Nanobody edits against RNA polymerase sigma factor SigV

Our target is SigV from Mariniblastus fucicola, possibly a single domain of it: MTQPITASELAQLLDLHANPLRLFAAQWSNSPDDCVQEAFVQLAAQTFKPEQPLSWLYQVVRRRALNDLRGSKRRTDRERQIARPDLVTSNPADQLMVHEEHQRIQKSLDSLPAESRELIVLRIWSGLKWSEIGELTGCSSSAAQRRFVLALSMMKESLESKCLTKRK

Our starting nanobody, numbered sequentially along the chain: QVQLVESGGGLVQPGRSLRLSCAASGYDFSDILMAWYRQAPGKQRELVASIYDEELIIYADSVKGRFTISRDNGKNTVYLQMNSLKPEDTAVYYCNVHFSRYWGQGTQVTVSS

Computed backbone of the complex, before any changes:
Amino acid sequence: MTQPITASELAQLLDLHANPLRLFAAQWSNSPDDCVQEAFVQLAAQTFKPEQPLSWLYQVVRRRALNDLRGSKRRTDRERQIARPDLVTSNPADQLMVHEEHQRIQKSLDSLPAESRELIVLRIWSGLKWSEIGELTGCSSSAAQRRFVLALSMMKESLESKCLTKRK
Amino acid sequence: QVQLVESGGGLVQPGRSLRLSCAASGYDFSDILMAWYRQAPGKQRELVASIYDEELIIYADSVKGRFTISRDNGKNTVYLQMNSLKPEDTAVYYCNVHFSRYWGQGTQVTVSS
């Protein structure tokens, strides 16, 4: 029997993983900050700490981000609420740098299908093992590895194609 | 507890080289993106280079061809080889783990004639 997550453990997860979780959520959701904030609120509310808190966070964020994608296709109006990710950052300079970094990473991924972007982000930034990535995406660890190799190949082809077609 | 310790900075003349090291501890970073950032006086911290593995390396345009990032997962350490240093490379250099909120104290690099 385990105890609830401690404030110290929660702070460490926020400091290390909130930014990668935000990048991951952005592959599906127009409101990635909300997805990450909700996942941490839910983690803090658990009676017992999940055995694998990081993997658990990715599962919650993924579920919420996919739900947001379906909802946001029906809503194109301006949100009146100010998007403040107070839970995931407290330093304005760090927030600006994180935003710019996310935009650069996203730009490099934009030519890929969403499933390929997801695998690249998971492998490169999440810190999850292949077995955890497989569980998250509904396949075996070996299947996740093969899908990642394919996604990486697609990204390489896209970059080479842009160079060749730009030459006109 | 995650710790990042930068080293290898110093004062050098333009055109010379330095090698920075970042020793990481308190977590298994072998499958995680690691990066070097720098901050010059009065400027915001900016990405210099990042590495996941030999196939996934990113450099800022200002350092391409002069700087090389590498890692040794057995030592949990990332390196930045800085060649052909210029005065505009003067900054405090920080390492960071997958753009987390963990930062070390940094190491000063000063390029001055």
């Amino acid at each position: 029997m385990t105890q609830p997550i401690t404030a110290s453990e929660l702070a460490q997860l926020l400091d290390l993983h909130a930014n990668p979780l935000r990048l991951f959520a952005a592959q599906w959701s127009n409101s990635p900050d909300d997805c990450v904030q909700e996942a941490f609120v839910q983690l803090a509310a658990q009676t017992f700490k999940p055995e694998q808190p990081l993997s658990w966070l990715y599962q919650v964020v993924r579920r919420r981000a996919l739900n947001d994608l379906r909802g946001s296709k029906r809503r194109t109006d301006r949100e009146r609420q100010i998007a403040r990710p107070d839970l995931v950052t407290s330093n304005p300079a760090d927030q600006l740098m994180v935003h710019e970094e996310h935009q650069r990473i996203q730009k490099s991924l934009d030519s890929l299908p969403a499933e390929s972007r997801e695998l690249i982000v998971l492998r490169i930034w999440s810190g999850l093992k292949w077995s955890e990535i497989g569980e998250l995406t509904g396949c075996s660890s070996s299947a996740a590895q093969r899908r990642f190799v394919l996604a990486l190949s697609m990204m390489k082809e896209s970059l080479e194609s842009k160079c060749l077609t730009k030459r006109k | 507890q995650v710790q990042l310790v930068e080293s290898g900075g110093g004062l050098v003349q333009p055109g010379r080289s330095l090698r920075l090291s970042c020793a990481a501890s308190g977590y298994d970073f072998s499958d995680i993106l690691m990066a070097w950032y720098r901050q010059a006086p009065g400027k915001q911290r900016e990405l210099v280079a990042s590495i996941y593995d030999e196939e996934l390396i990113i450099y800022a345009d200002s350092v391409k061809g002069r700087f090389t990032i590498s890692r040794d997962n057995g030592k949990n350490t990332v390196y930045l080889q800085m060649n052909s240093l210029k005065p505009e490379d003067t900054a405090v250099y920080y390492c960071n783990v997958h753009f987390s909120r963990y930062w070390g104290q940094g190491t000063q690099v000063t390029v001055s004639s």

Every structure and outcome here is computed, and no binding has been measured.

With Y27L and L33V in CDR1 and Y52E in CDR2, the binder's predicted hold on the target loosens sharply. The original side chains rest on target L16, I124 and W125, and binder Y52 hydrogen-bonds to target R123. Smaller replacements may leave these surfaces uncovered, but the mutant has no reliable pose to tell us. The starting design remains the parent.

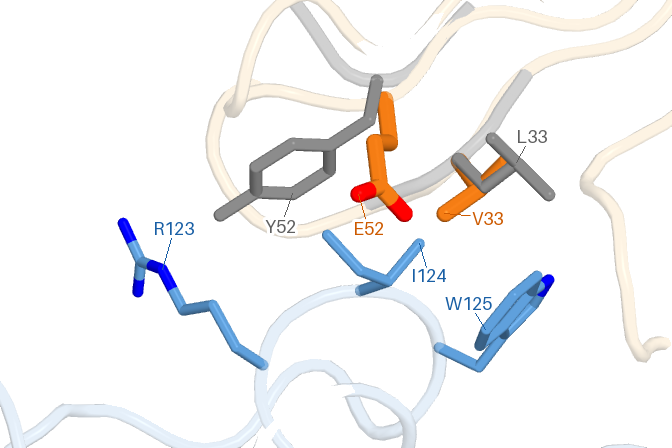
Y52E and L33V laid onto the parent's pose by target R123, I124 and W125, with old side chains gray, new ones orange and target residues blue. These views use one predicted model apiece and draw its polar contacts as dashes; a bond that most other predictions lack is treated as absent in the text.

Next is Y102V in CDR3, which brings a large predicted gain in complex formation. The tyrosine lies against target Q12, D15 and L16. Valine keeps D15 and L16, while binder V2 takes over Q12 and binder F29 reaches L16. A compact side chain may let its neighbors settle closer. This mutant becomes the parent.

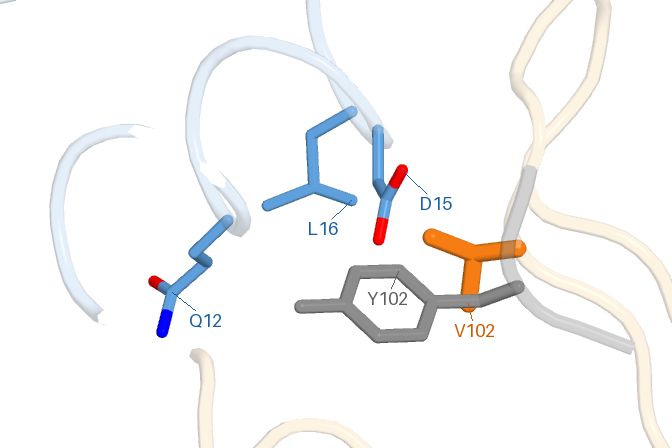
Y102V beside target Q12, D15 and L16.

For V97D with S100K, both in CDR3, the model reports severely impaired binding. Both original residues touch target L16, and charges are plausibly poor company for a leucine. No dependable pose emerges, and we keep the parent.

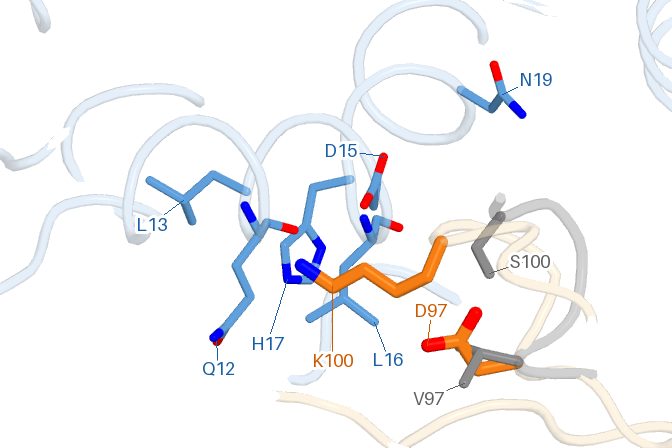
S100K and V97D laid onto the parent's pose near target D15, L16 and H17.

In the R101Y mutant, again in CDR3, the predicted association is weaker than in the parent. Tyrosine keeps the backbone hydrogen bond to target D15 and spreads onto N19, S90 and V98, but gives up arginine's salt bridge to D15. Here the extra surface apparently does not repay that loss, and the parent stays.

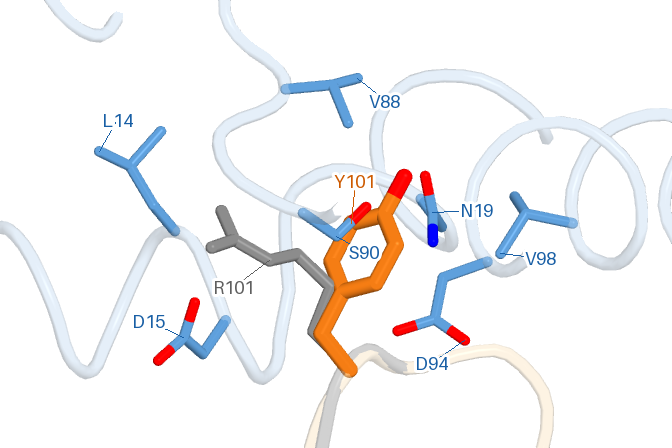
R101Y among target D15, N19, V88, S90 and V98.

With L56Y in CDR2, plus V97T and S100N, the modelled hold loosens greatly. In the parent, binder L56 touches target I124, and the other two touch target L16. Added bulk or polarity could be responsible, but without a trustworthy pose we cannot say. We discard the mutant.

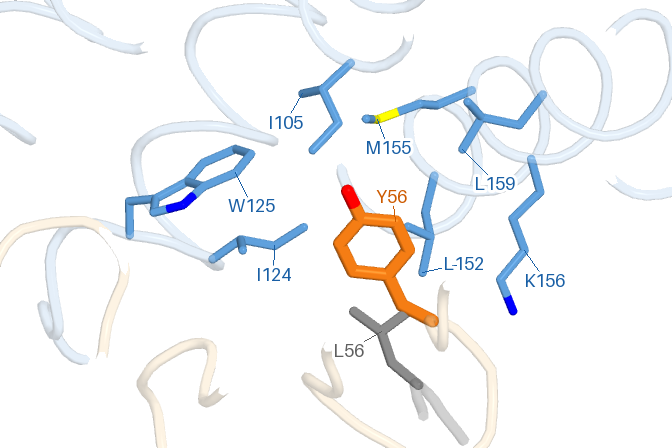
L56Y near target I124, W125 and L152.

D31N, in CDR1, gives a predicted loss in complex formation. The aspartate forms a salt bridge with target R123, whereas neutral asparagine simply rests against target G127. Losing the charge pair is the likely cost, and binder F29 and V97 also slip off target L16. The parent stands.

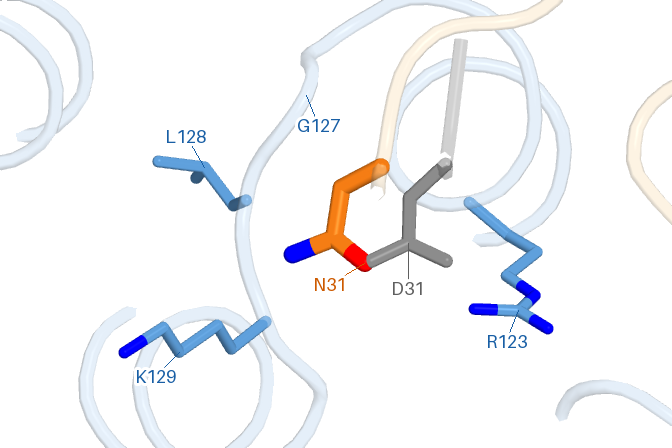
D31N near target R123 and G127.

For L33Y, F99H and R101Q, the model gives badly impaired binding. Binder F99, in CDR3, sits among target P20, L23 and I105. Histidine leaves these nonpolar partners and hydrogen-bonds to target N19 and H102. Glutamine drops the D15 salt bridge, and although binder Y33 still touches I124 and W125, the pose shifts. The new hydrogen bonds seem poor compensation, so we keep the parent.

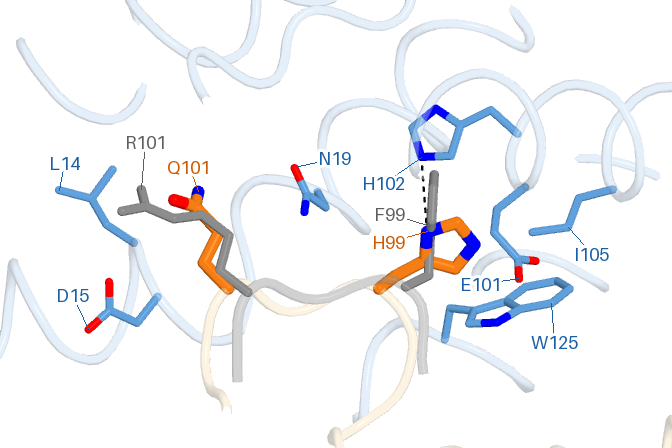
F99H and R101Q near target D15, N19, H102 and I105.

In the mutant combining D31N, I32Y and R101Y, the predicted association is stronger than in the parent. In CDR1, isoleucine 32 touches only target G127, while tyrosine also reaches target H17 and hydrogen-bonds to it. Binder N31 meets G127, and binder Y101 covers D15, N19, D94 and V98. Since D31N and R101Y each lose on their own, I32Y seems to tip the balance, alone or by cooperating with them. All three carry forward.

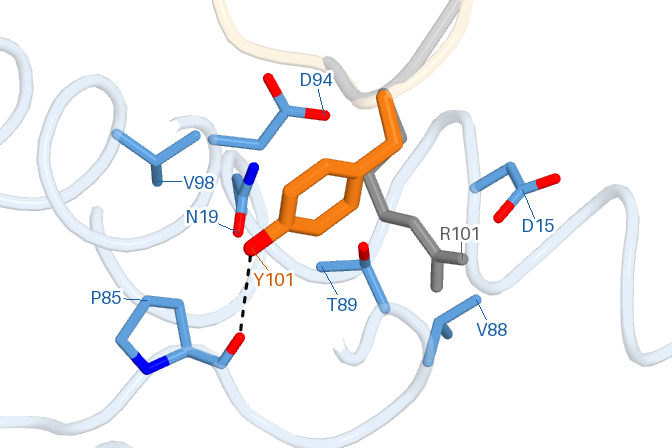
R101Y among target D15, N19, D94 and V98.

With Y52L and F99L, the predicted hold tightens. Binder L52 gives up tyrosine's hydrogen bonds to target R123 but still packs against R123 and I124. Binder L99 covers less than phenylalanine, yet keeps the hydrophobic L23, I105 and W125. Meanwhile binder D53 pairs with R123, and framework residues Y37 and R45 bond to target E101 and D94. Perhaps the smaller side chains allow better seating, though we cannot separate their contributions. This is our new parent.

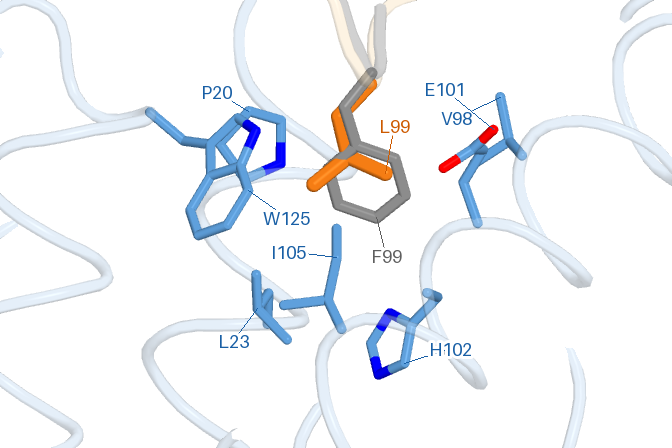
F99L near target L23, I105 and W125.

N31Y, S100N and Y101H together bring a large computed loss in complex formation. Binder Y31 adds target K129 to its G127 contact, and N100 stays on target L16. Histidine 101, however, retains only target D94 from tyrosine's broad footprint and loses the backbone bond to D15. That looser CDR3 may explain the loss, without telling us which edit causes it. The parent stays.

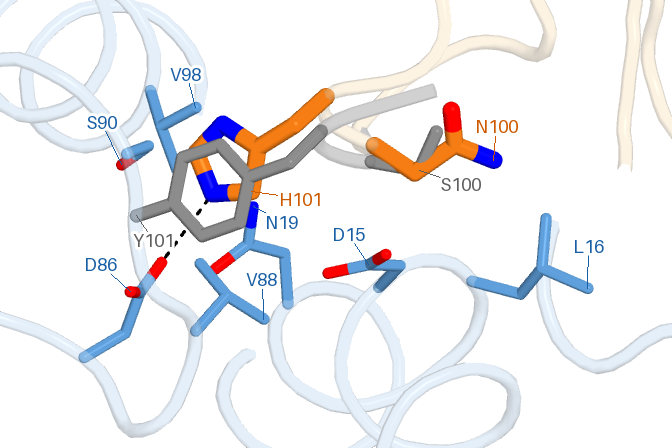
Y101H and S100N near target D15, L16 and N19.

For Y32S, L99Y and S100A, modelled binding is heavily impaired. Serine 32 loses target H17 and G127, presumably being too short, while alanine 100 still touches target L16. Binder Y99 gains contacts, including a hydrogen bond to target H102, so a fuller pocket does not rescue this combination. We set it aside.

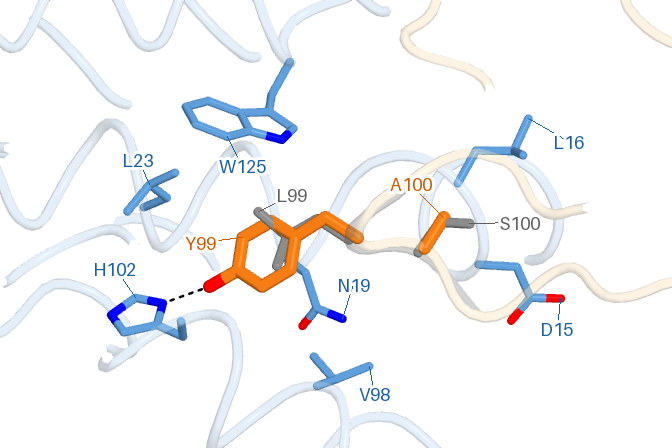
L99Y and S100A near target L16, L23, H102 and W125.

In the D53P and L99I mutant, the predicted association is weaker than in the parent. Proline removes the CDR2 salt bridge and only grazes target R123. Isoleucine keeps leucine's partners L23, I105 and W125, which makes the missing charge the likelier culprit. Neither edit is kept.

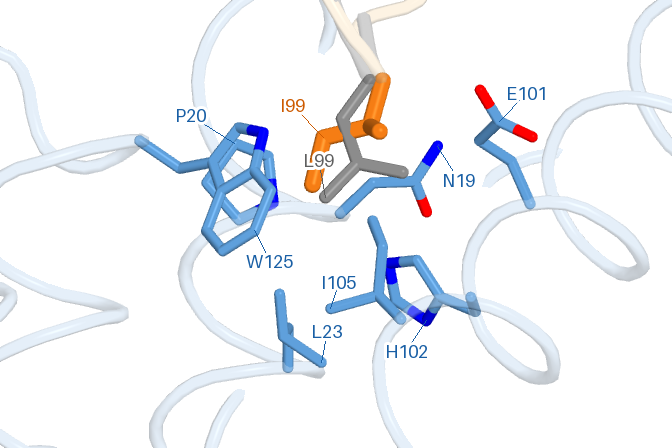
L99I among target P20, L23, I105 and W125.

With L33Y and L99N, the computed hold loosens drastically. Binder Y33 keeps target W125 but loses I124. Polar N99 abandons the hydrophobic pocket, making just a backbone hydrogen bond to target N19. The pose shifts, as it did when Y33 last accompanied a polar residue at 99, so either change could be responsible. The parent stands.

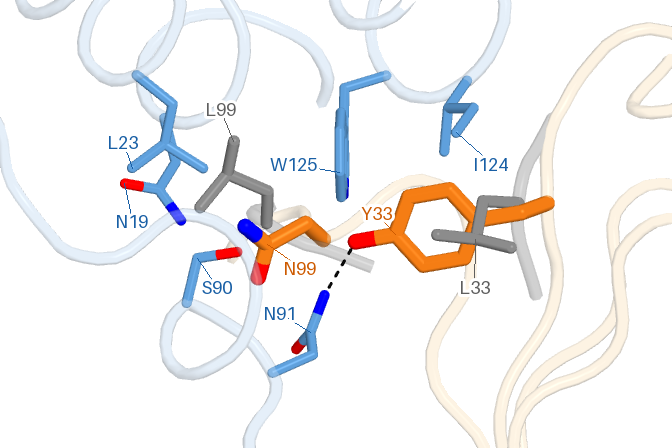
L99N and L33Y near target N19, L23, I124 and W125, with the parent laid onto the new pose.

Y32W, L52M and D53N produce a large predicted loss in complex formation. Tryptophan reaches target L16 but lacks tyrosine's hydrogen bond to H17, and binder Y27 loses its own bond to H17. Methionine keeps leucine's partners, while asparagine forfeits the salt bridge to target R123. The lost polar links plausibly outweigh the added packing, and we keep the parent.

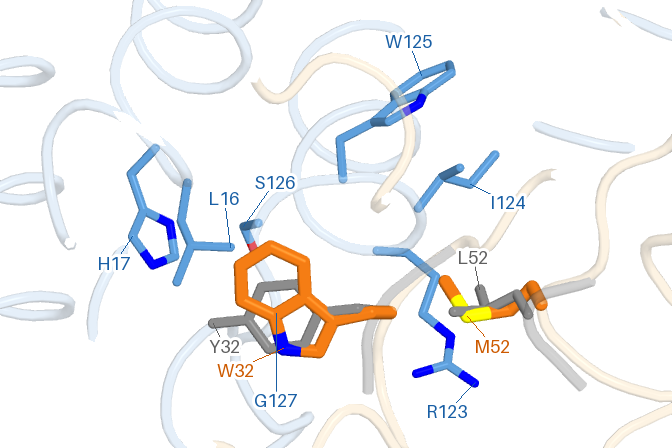
Y32W and L52M near target L16, H17, R123 and I124.

For Y27W with Y101H, the model shows essentially unaltered binding. Binder W27 stays on target L16 without the hydrogen bond to H17. Binder H101 covers less than tyrosine, but this time keeps the backbone bond to D15 and hydrogen-bonds to N19. Histidine is thus tolerable here, which suggests its earlier companions contributed to that loss. With no gain, the parent stays.

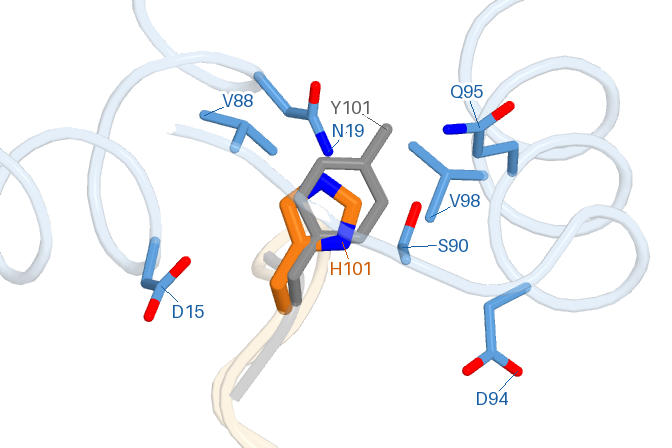
Y101H near target D15, N19 and V88.

In the L52M and H98I mutant, the predicted association is much weaker than in the parent. Methionine keeps target R123 but loses I124. In CDR3, histidine 98 hydrogen-bonds to target W125, which isoleucine can only lean against. Both changes may thin the grip on this patch, and neither carries forward.

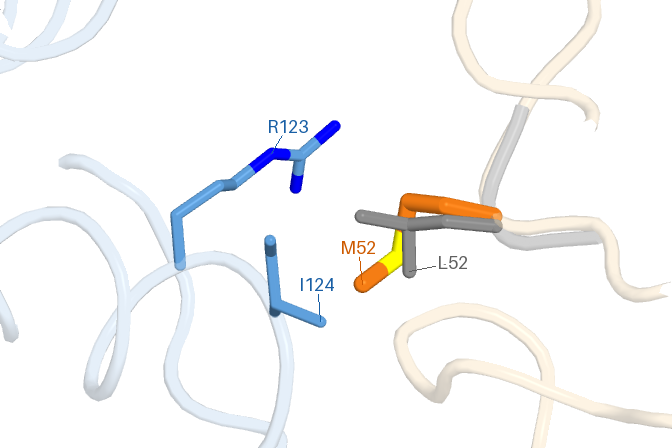
L52M beside target R123 and I124.

With L52N and Y101W, the predicted hold loosens. Tryptophan reproduces tyrosine's contacts, while asparagine scarcely reaches target R123 and I124. That points toward lost nonpolar packing at binder position 52, and we keep the parent.

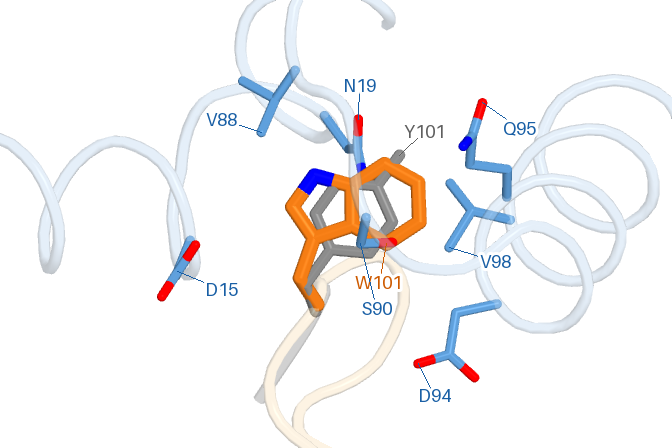
Y101W among target D15, N19, V88, D94 and V98.

The best design overall carries D31N, I32Y, Y52L, F99L, R101Y and Y102V, and is predicted to bind far better than the start: QVQLVESGGGLVQPGRSLRLSCAASGYDFSNYLMAWYRQAPGKQRELVASILDEELIIYADSVKGRFTISRDNGKNTVYLQMNSLKPEDTAVYYCNVHLSYVWGQGTQVTVSS

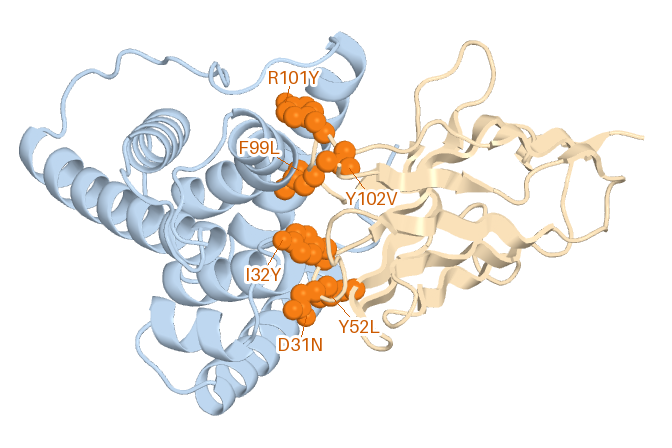
The final complex, with the target pale blue, the binder pale orange and the changed side chains as orange spheres.

So what does this target want? Around target L16, the predictions favor uncharged, compact residues at binder positions 97, 100 and 102, with valine at 102 the clearest single gain. They favor leucine at binder 99 against target L23, I105 and W125, and leucines at 33 and 52 against target I124. Alongside that packing, they favor binder Y32 hydrogen-bonding to target H17, binder H98 bonding to target W125, and an aspartate facing target R123, supplied here by binder D53. At binder 101, they favor an aromatic ring with a backbone bond to target D15, though tyrosine pays off only in combination.

The predictions discourage charges beside target L16, polar side chains at binder 99, a short one at 32, and removing the acidic partner of R123 without compensation. Most of these lessons come from grouped edits, so treat them as preferences that depend on their neighbors.